# Shaping a nanobody against a methionine sulfoxide reductase

An arginine projects from a strand of the target, a peptide-methionine (R)-S-oxide reductase from Panarthropoda, with a second arginine nearby and proline-bearing loops around them. The binder is a nanobody modelled against this surface. All structures and outcomes here are computed, with none measured by experiment.

Target sequence: MKVADMSRSKSSTTSQKSSSSGTGHQPPQDLTMEKKEELIAKLTPLQYHVTQEAGTERPFTGKYNKFYEKGTYICVVCSQELFSSETKYDSGCGWPAFNDVLDKGKVTLHTDPSIPGGNILLLITQPGRVRTEVRCAKCAAHMGHVFEDGPPPTRKRYCINSASIEFMPAGSERKDGSS

Starting nanobody: QVQLQESGGGLVQAGGSLRLSCAASGSTLSFYANGWYRQAPGKEREFVAGISRGGSTYYADSVKGRFTISRDNAKNTVYLQMNSLKPEDTAVYYCAVGDMKKGYDGERFLGMIDYWGQGTQVTVSS

Computed backbone of the complex, before any changes:
């Protein structure tokens, strides 16, 4: 089954197409709807569930949970580079954890009140229950959440589903010409 | 700061029973889903039982019918009653606080774990 591409590549700060780019470079090419559909069609059921339906893989089951090889983690959908192995650490949370992203523009952050029933008083009295969703900035794939209980200097814990990322070993060639 | 402290583990002969307790401080357990995970030597930590914020209970197939999870909101404590214990139940048992999630295959589990306990050893001798 192929799900139509529901392009959500906008950043959380502006309503723009996914054509956002780094300063000083040619802008990265935006994903077309046709290319997105092609990439999504290659996902396993678990990868689709996580990235397209904002699902969560079972804790301690992901292939990168106990994985510490040197390299770069890329979005499983669009291959955007997201995290360095240098920032990966063992948080004990049950999912791969990173204390930083490669660059702030690589992800978008979305407030996600996770209290069932919409009880606003619980959000005020239990602020640790307000979670911040992390999505790939290029293709809007759901990746996981970020918490404020990580190690210095960032104090961030990006708790990321293995099914939303792919590992690229140090020295491997990127498909889009970056290494 | 939220702390989860398990107790009630120990050594028991096969066929016996144990009751694990998890007392919480710094957070109200009823605002979350709560559960138990376990980790046997050489294995990954696995879901055992969960109780939703609304009180619905869920169990791994391997413990269904033998284990019962419950929560006492007045004591801010979650329990795991383990009956008919088998050597295969030998593990460190961890209390956890998070959300009840549904996997793509329909299985329920405790996910998005906010807090883990320190663990308590359960050893079932044959």
């Amino acid at each position: 089954m192929k799900v139509a591409d529901m392009s959500r590549s906008k950043s959380s700060t502006t309503s723009q197409k996914s054509s956002s780019s780094g300063t000083g470079h040619q802008p990265p090419q935006d994903l077309t709807m046709e290319k997105k559909e092609e990439l999504i069609a290659k996902l396993t059921p678990l990868q689709y569930h996580v990235t397209q339906e904002a699902g969560t893989e079972r804790p301690f089951t992901g292939k990168y949970n106990k994985f510490y090889e040197k390299g770069t983690y890329i979005c499983v959908v669009c291959s955007q580079e997201l995290f360095s192995s240098e920032t990966k650490y063992d948080s004990g949370c049950g999912w791969p954890a990173f204390n930083d992203v490669l660059d702030k523009g690589k992800v978008t952050l979305h407030t996600d009140p996770s209290i069932p029933g919409g009880n606003i008083l619980l959000l005020i009295t239990q602020p640790g229950r307000v979670r911040t969703e992390v999505r790939c900035a290029k293709c809007a794939a759901h990746m996981g959440h970020v918490f404020e209980d990580g190690p210095p200097p960032t104090r961030k814990r990006y708790c990321i589903n293995s099914a939303s990322i792919e590992f690229m070993p140090a020295g491997s060639e990127r498909k889009d010409g970056s290494s | 700061q939220v702390q989860l402290q398990e107790s009630g583990g120990g050594l028991v002969q096969a066929g016996g029973s144990l009751r694990l307790s998890c007392a919480a401080s710094g957070s109200t357990l009823s605002f979350y889903a709560n559960g138990w995970y376990r980790q046997a030597p050489g294995k990954e930590r696995e879901f055992v039982a969960g109780i939703s914020r609304g009180g619905s209970t869920y169990y791994a197939d391997s413990v269904k019918g033998r284990f019962t999870i419950s929560r006492d909101n007045a004591k801010n404590t979650v329990y795991l009653q383990m009956n008919s214990l088998k050597p295969e139940d030998t593990a460190v048992y961890y209390c956890a606080v998070g959300d009840m999630k549904k996997g793509y295959d329909g299985e329920r589990f405790l996910g998005m774990i906010d807090y883990w306990g320190q663990g308590t050893q359960v050893t079932v001798s044959s």

Numbering is sequential along each chain, without an antibody scheme. Mutations are always in the binder. Each design is compared with its parent, the best design so far, which stays in place unless bettered.

## Design 1: Tyr32 to Leu and Glu107 to Asp

Tyr32 in CDR1 rests against target Arg129, and Glu107 in CDR3 forms a salt bridge with target Arg58. Following these mutations, the nanobody is predicted to bind much more weakly. No reliable pose emerges. Losing the ring or shortening the acid could each be responsible.

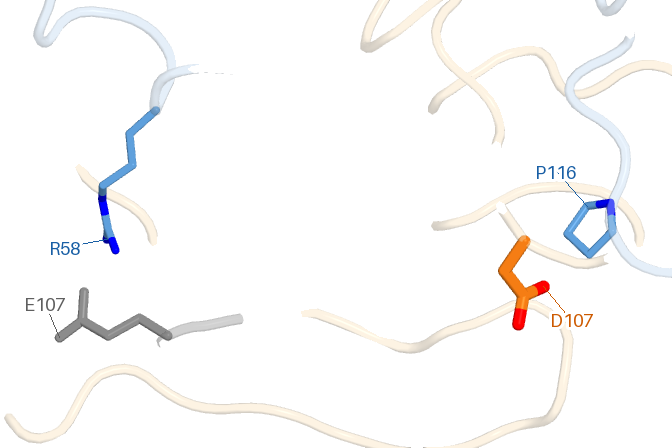
Glu107 to Asp, overlaid on the parent's pose near target Arg58 and Pro116, with the old side chain gray, the new one orange and target residues blue. Dashes in these pictures mark polar contacts in a single prediction; the discussion ignores those that don't recur across predictions.

## Design 2: Leu110 to Asp

Leu110 in CDR3 grazes target Pro59. Once aspartate is adopted, predicted binding is looser. The placement is uncertain, but a new acid near target Glu57 may be unwelcome.

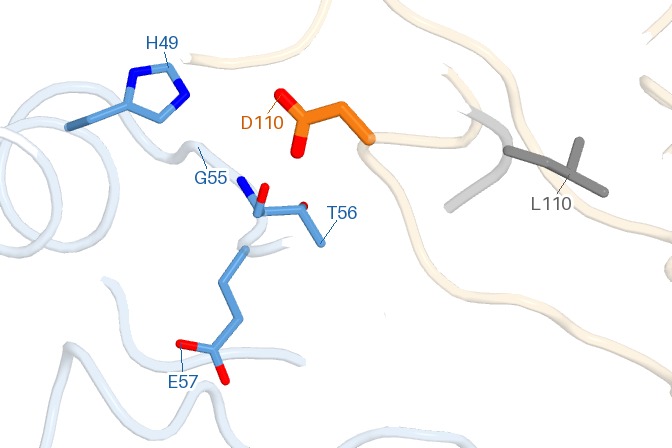
Leu110 to Asp, overlaid on the parent's pose near target Thr56 and Glu57.

## Design 3: Phe109 to Leu

Phe109 in CDR3 lies along the target loop of Glu57, Arg58 and Pro59. Swapping in leucine leaves a weaker predicted binder, without a dependable pose. Leucine is also hydrophobic, but probably cannot replace the flat ring.

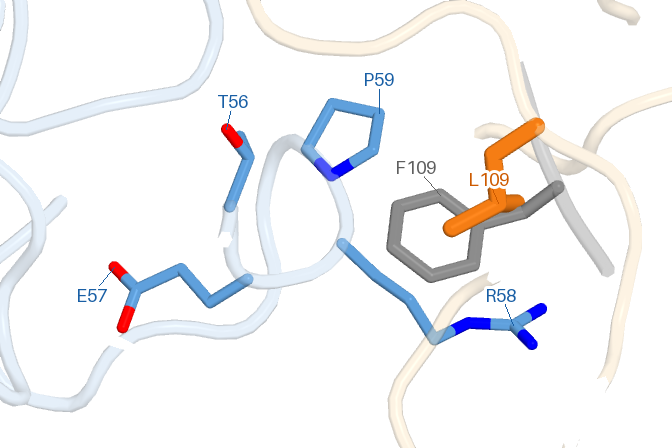
Phe109 to Leu beside target Glu57, Arg58 and Pro59.

## Design 4: Gly98 to Val and Asp99 to Tyr

In CDR3, Gly98 brushes target Arg129 and Arg131, while Asp99 forms salt bridges with both. Following these mutations, modelled binding is far weaker and the pose unresolved. Added bulk and lost charge are both plausible causes.

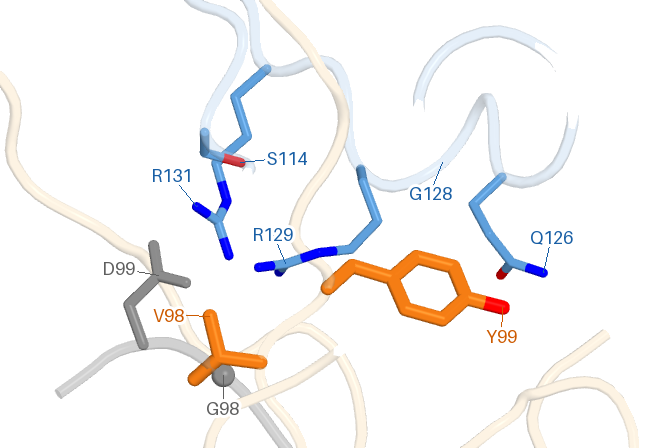
Gly98 to Val and Asp99 to Tyr, overlaid on the parent's pose near target Arg129 and Arg131.

## Design 5: Tyr104 to Arg and Met112 to Ala

Tyr104 in CDR3 meets target helix residues Pro45, Leu46 and His49. Met112 nestles against target Arg131 and His145, its backbone hydrogen-bonding to that arginine. Once both mutations are adopted, the nanobody is expected to bind much more loosely. No clear pose remains, and either change could cost nonpolar contact.

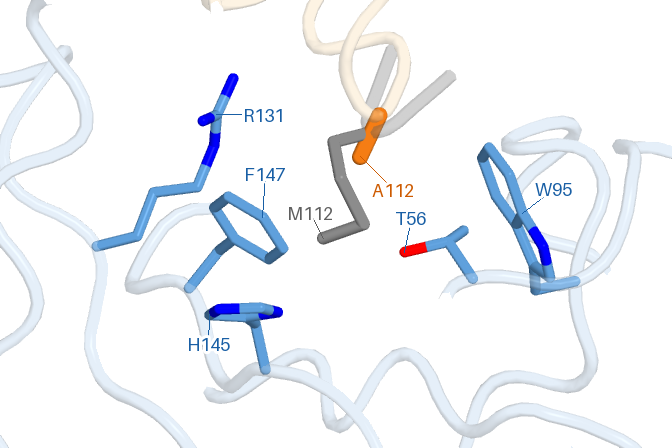
Met112 to Ala, overlaid on the parent's pose near target Arg131 and His145.

## Design 6: Phe109 to Trp

Phe109 covers target Glu57, Arg58 and Pro59. Swapping in tryptophan gives a much weaker predicted binder that cannot be placed reliably. Since leucine also loses, both size and shape seem to matter here.

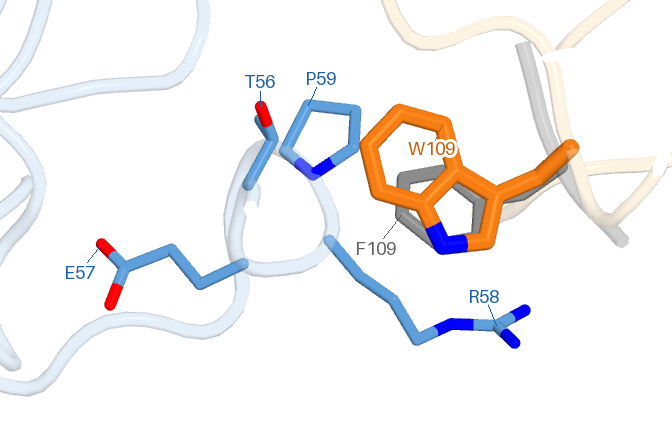
Phe109 to Trp, overlaid on the parent's pose along target Glu57 to Pro59.

## Design 7: Asp99 to Asn

Asp99 pairs with target Arg129 and Arg131. Following mutation to asparagine, predicted binding falls sharply and the pose becomes uncertain. The amide keeps nearly the same shape, which points to the negative charge as the important feature.

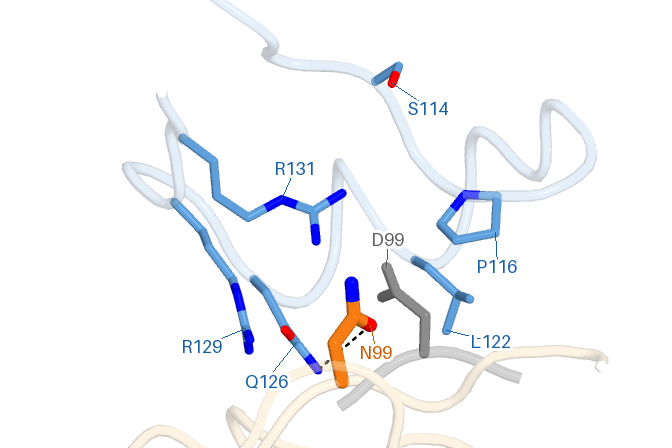
Asp99 to Asn near target Arg129 and Arg131.

## Design 8: Gly98 to Asp

Gly98 only skims target Arg129 and Arg131. Once aspartate is adopted, modelled binding is far looser, with no settled pose. An acid should complement arginines, so this result and the earlier valine design suggest limited room or a backbone shape that needs glycine.

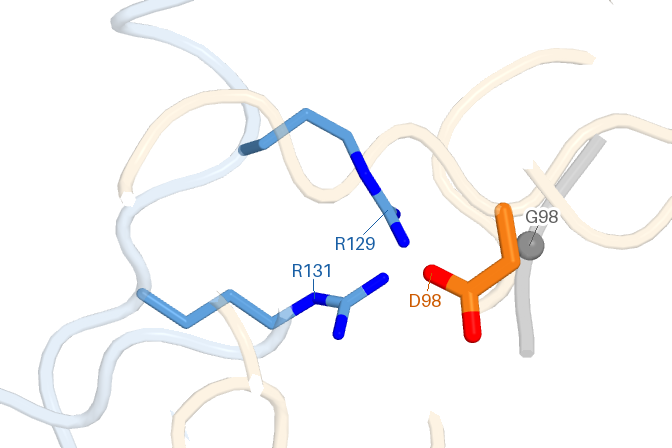
Gly98 to Asp, overlaid on the parent's pose near target Arg129 and Arg131.

## Design 9: Arg53 to His

Arg53 in CDR2 leans on target Pro116. Swapping in histidine makes a stronger predicted binder, which becomes the parent. His53 touches target Gly117 and hydrogen-bonds to its backbone. A compact polar ring may fit this loop better than a long cation.

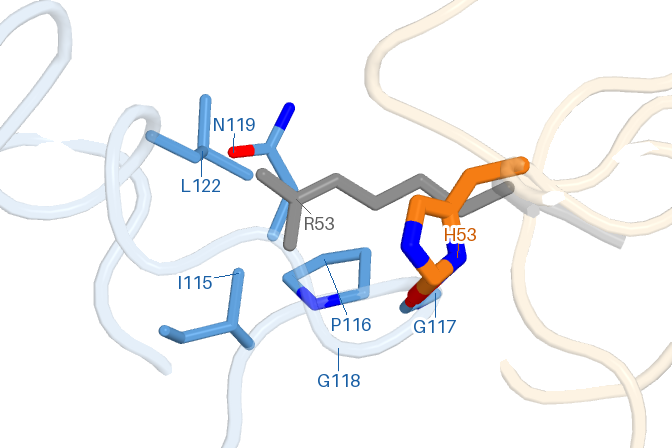
Arg53 to His beside target Pro116 and Gly117.

## Design 10: Asp114 to Trp and Tyr115 to His

In CDR3, Asp114 forms salt bridges with target Arg129 and Arg131, and Tyr115 lies against Arg129 and hydrogen-bonds to it. Following these mutations, the nanobody is predicted to bind far more weakly. Its pose is unresolved. Replacing the acid with a large ring may be costly, though the two effects cannot be separated.

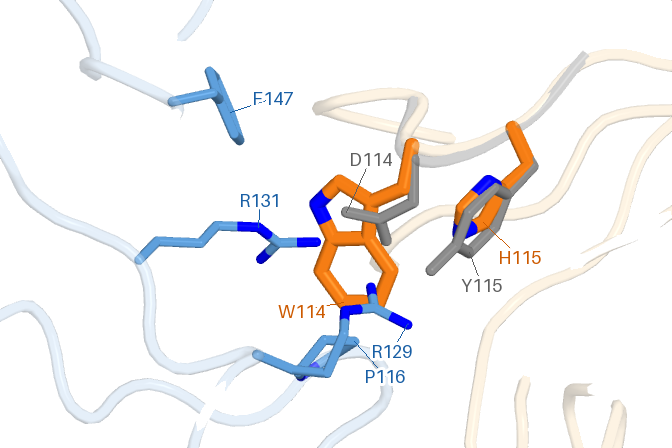
Asp114 to Trp and Tyr115 to His, overlaid on the parent's pose near target Arg129 and Arg131.

## Design 11: Phe31 to Thr

In this parent, Phe31 in CDR1 contacts target Leu121. Once threonine is adopted, predicted binding is tighter, and the mutation is carried forward. Thr31 touches target Leu122, hydrogen-bonds to Gln126 and bonds to Arg129 through its backbone. Asp99 also regains a salt bridge to Arg129 that the parent lacks. The small polar residue probably lets CDR1 settle closer.

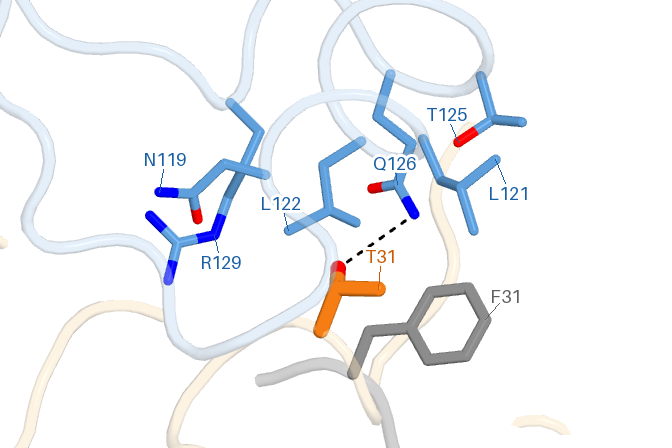
Phe31 to Thr among target Leu121, Leu122, Gln126 and Arg129.

## Design 12: His53 to Trp

His53 now makes only light contact with target Pro116. Swapping in tryptophan leaves a much weaker predicted binder with no trustworthy pose. Histidine outperforms both arginine and tryptophan, suggesting that space is limited.

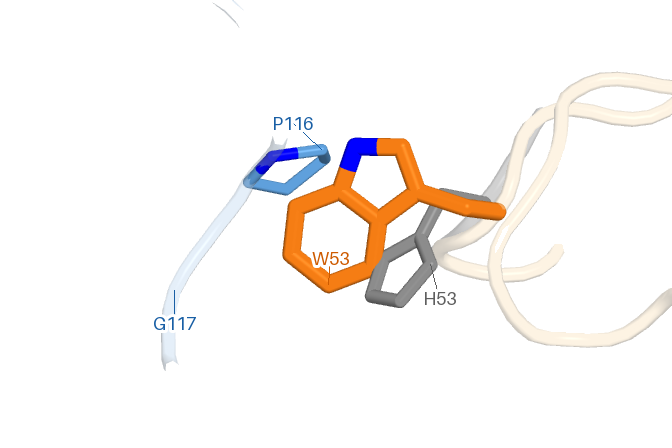
His53 to Trp, overlaid on the parent's pose beside target Pro116 and Gly117.

## Design 13: Lys101 to Tyr and Phe109 to Tyr

Lys101 in CDR3 grazes target Thr56, and Phe109 still spans target Glu57 to Pro59. Following both mutations, computed binding is much weaker and the placement uncertain. This fits a preference for phenylalanine at 109, but the lysine replacement could equally be responsible.

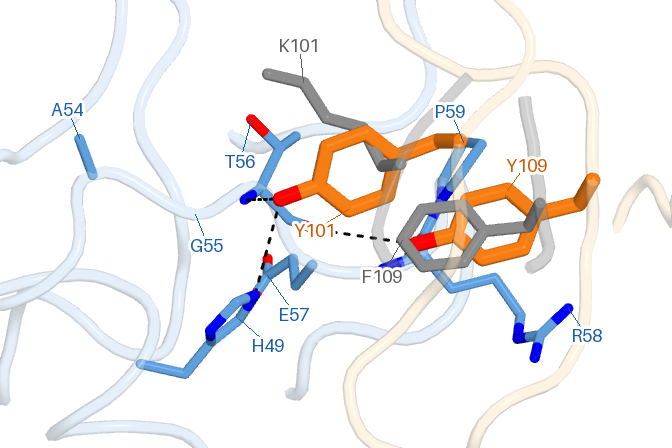
Lys101 to Tyr and Phe109 to Tyr near target Thr56 to Pro59.

## Design 14: Tyr104 to Val and Gly111 to Met

Tyr104 sits against target Pro45, Leu46 and His49, while Gly111 in CDR3 brushes target Trp95. Once both mutations are adopted, the nanobody is expected to bind more tightly, and this design becomes the parent.

Val104 keeps the helix contacts, and Met111 lightly touches target Pro59 and Trp95. Leu110 gains contact with target Arg58 and Met112 with Thr56, while Phe109 leaves Glu57. Thr31 trades target Gln126 for another hydrogen bond to Arg129. The loops may be reseating, and neither mutation can be credited alone.

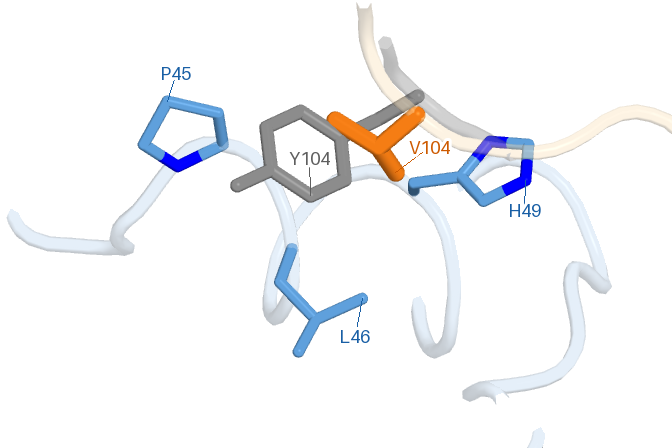
Tyr104 to Val against target Pro45, Leu46 and His49.

## Design 15: Leu110 to Val

Leu110 now lies against target Arg58. Swapping in valine yields a stronger predicted binder, the next parent. Val110 touches both Thr56 and Arg58 of the target, and Lys101 closes on Thr56. Meanwhile Asp99 loses its bridge to Arg129, Met112 leaves Thr56 and Ile113 leaves Pro59. Given the aspartate result, a compact nonpolar side chain seems to suit this spot.

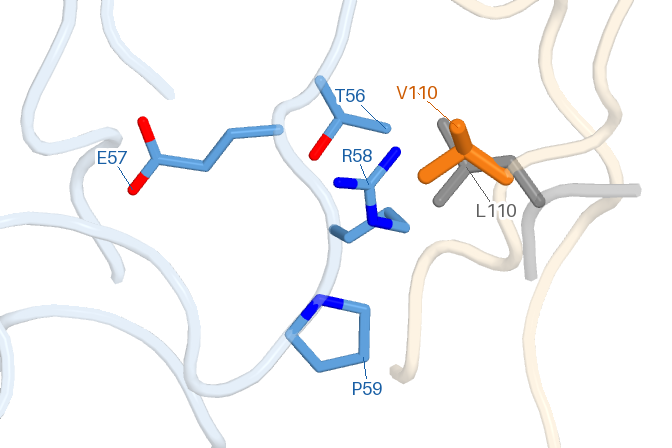
Leu110 to Val beside target Thr56 and Arg58.

## Design 16: Asp114 to Glu

Asp114 forms a salt bridge with target Arg131, touches Phe147 and hydrogen-bonds through its backbone to Arg157. Following mutation to glutamate, predicted binding is far weaker. Yet Glu114 keeps these contacts and adds a bridge to target Arg129, and Met112 regains Thr56. Lys101 does come close to target Arg131, so repulsion may contribute, but the contacts do not fully explain the loss.

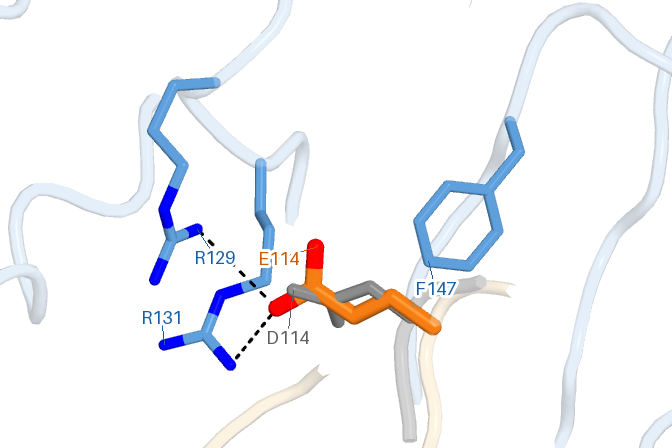
Asp114 to Glu among target Arg129, Arg131 and Phe147.

## Design 17: Tyr115 to Glu

Tyr115 rests on target Phe147 and hydrogen-bonds to the backbone of Gly128. Once glutamate is adopted, modelled binding is much looser, without a reliable pose. Glutamate, like the earlier histidine, probably lacks tyrosine's combination of broad ring and long reach.

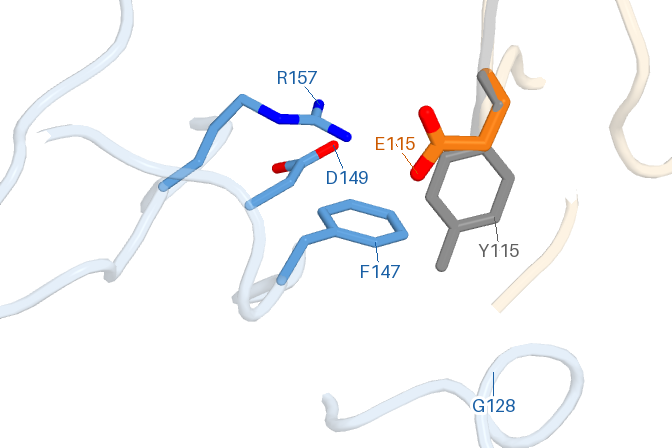
Tyr115 to Glu, overlaid on the parent's pose near target Gly128 and Phe147.

## What the target asks of a binder

Design 15 is the best overall, with a confidently modelled interface and much stronger predicted binding than the start. It carries Phe31 to Thr, Arg53 to His, Tyr104 to Val, Leu110 to Val and Gly111 to Met.

Final nanobody: QVQLQESGGGLVQAGGSLRLSCAASGSTLSTYANGWYRQAPGKEREFVAGISHGGSTYYADSVKGRFTISRDNAKNTVYLQMNSLKPEDTAVYYCAVGDMKKGVDGERFVMMIDYWGQGTQVTVSS

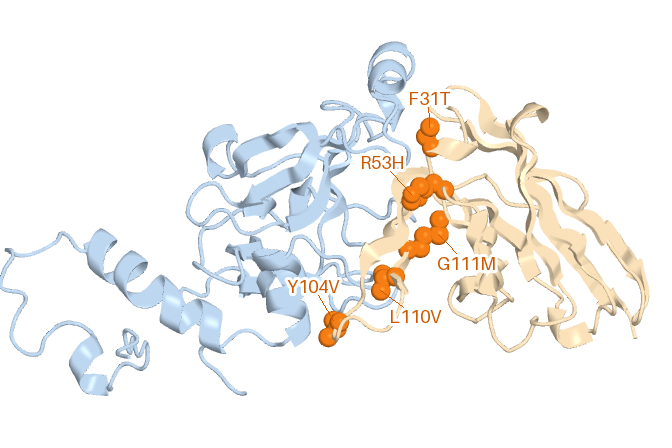
The final complex, with the target pale blue, the binder pale orange and the changed side chains as orange spheres.

The predictions favor aspartates at binder positions 99 and 114 facing target Arg131, glycine at 98, and tyrosine at 115 against target Phe147. Met112, Ile113 and framework Trp116 supply nonpolar contact with target His145, Trp95 and Phe60 respectively, though none is tested alone. Phenylalanine is preferred at 109, even though it is not among the final model's main contacts.

Around this core, the predictions favor compact residues: threonine at 31 by target Arg129, histidine at 53 by Pro116, and valine at 110 by Thr56 and Arg58. Valine at 104 suits the target helix, at least alongside Met111. They disfavor neutralizing Asp99, lengthening Asp114, placing tryptophan at 53 or 109, and adding acids at 98, 110 or 115, despite the arginines nearby.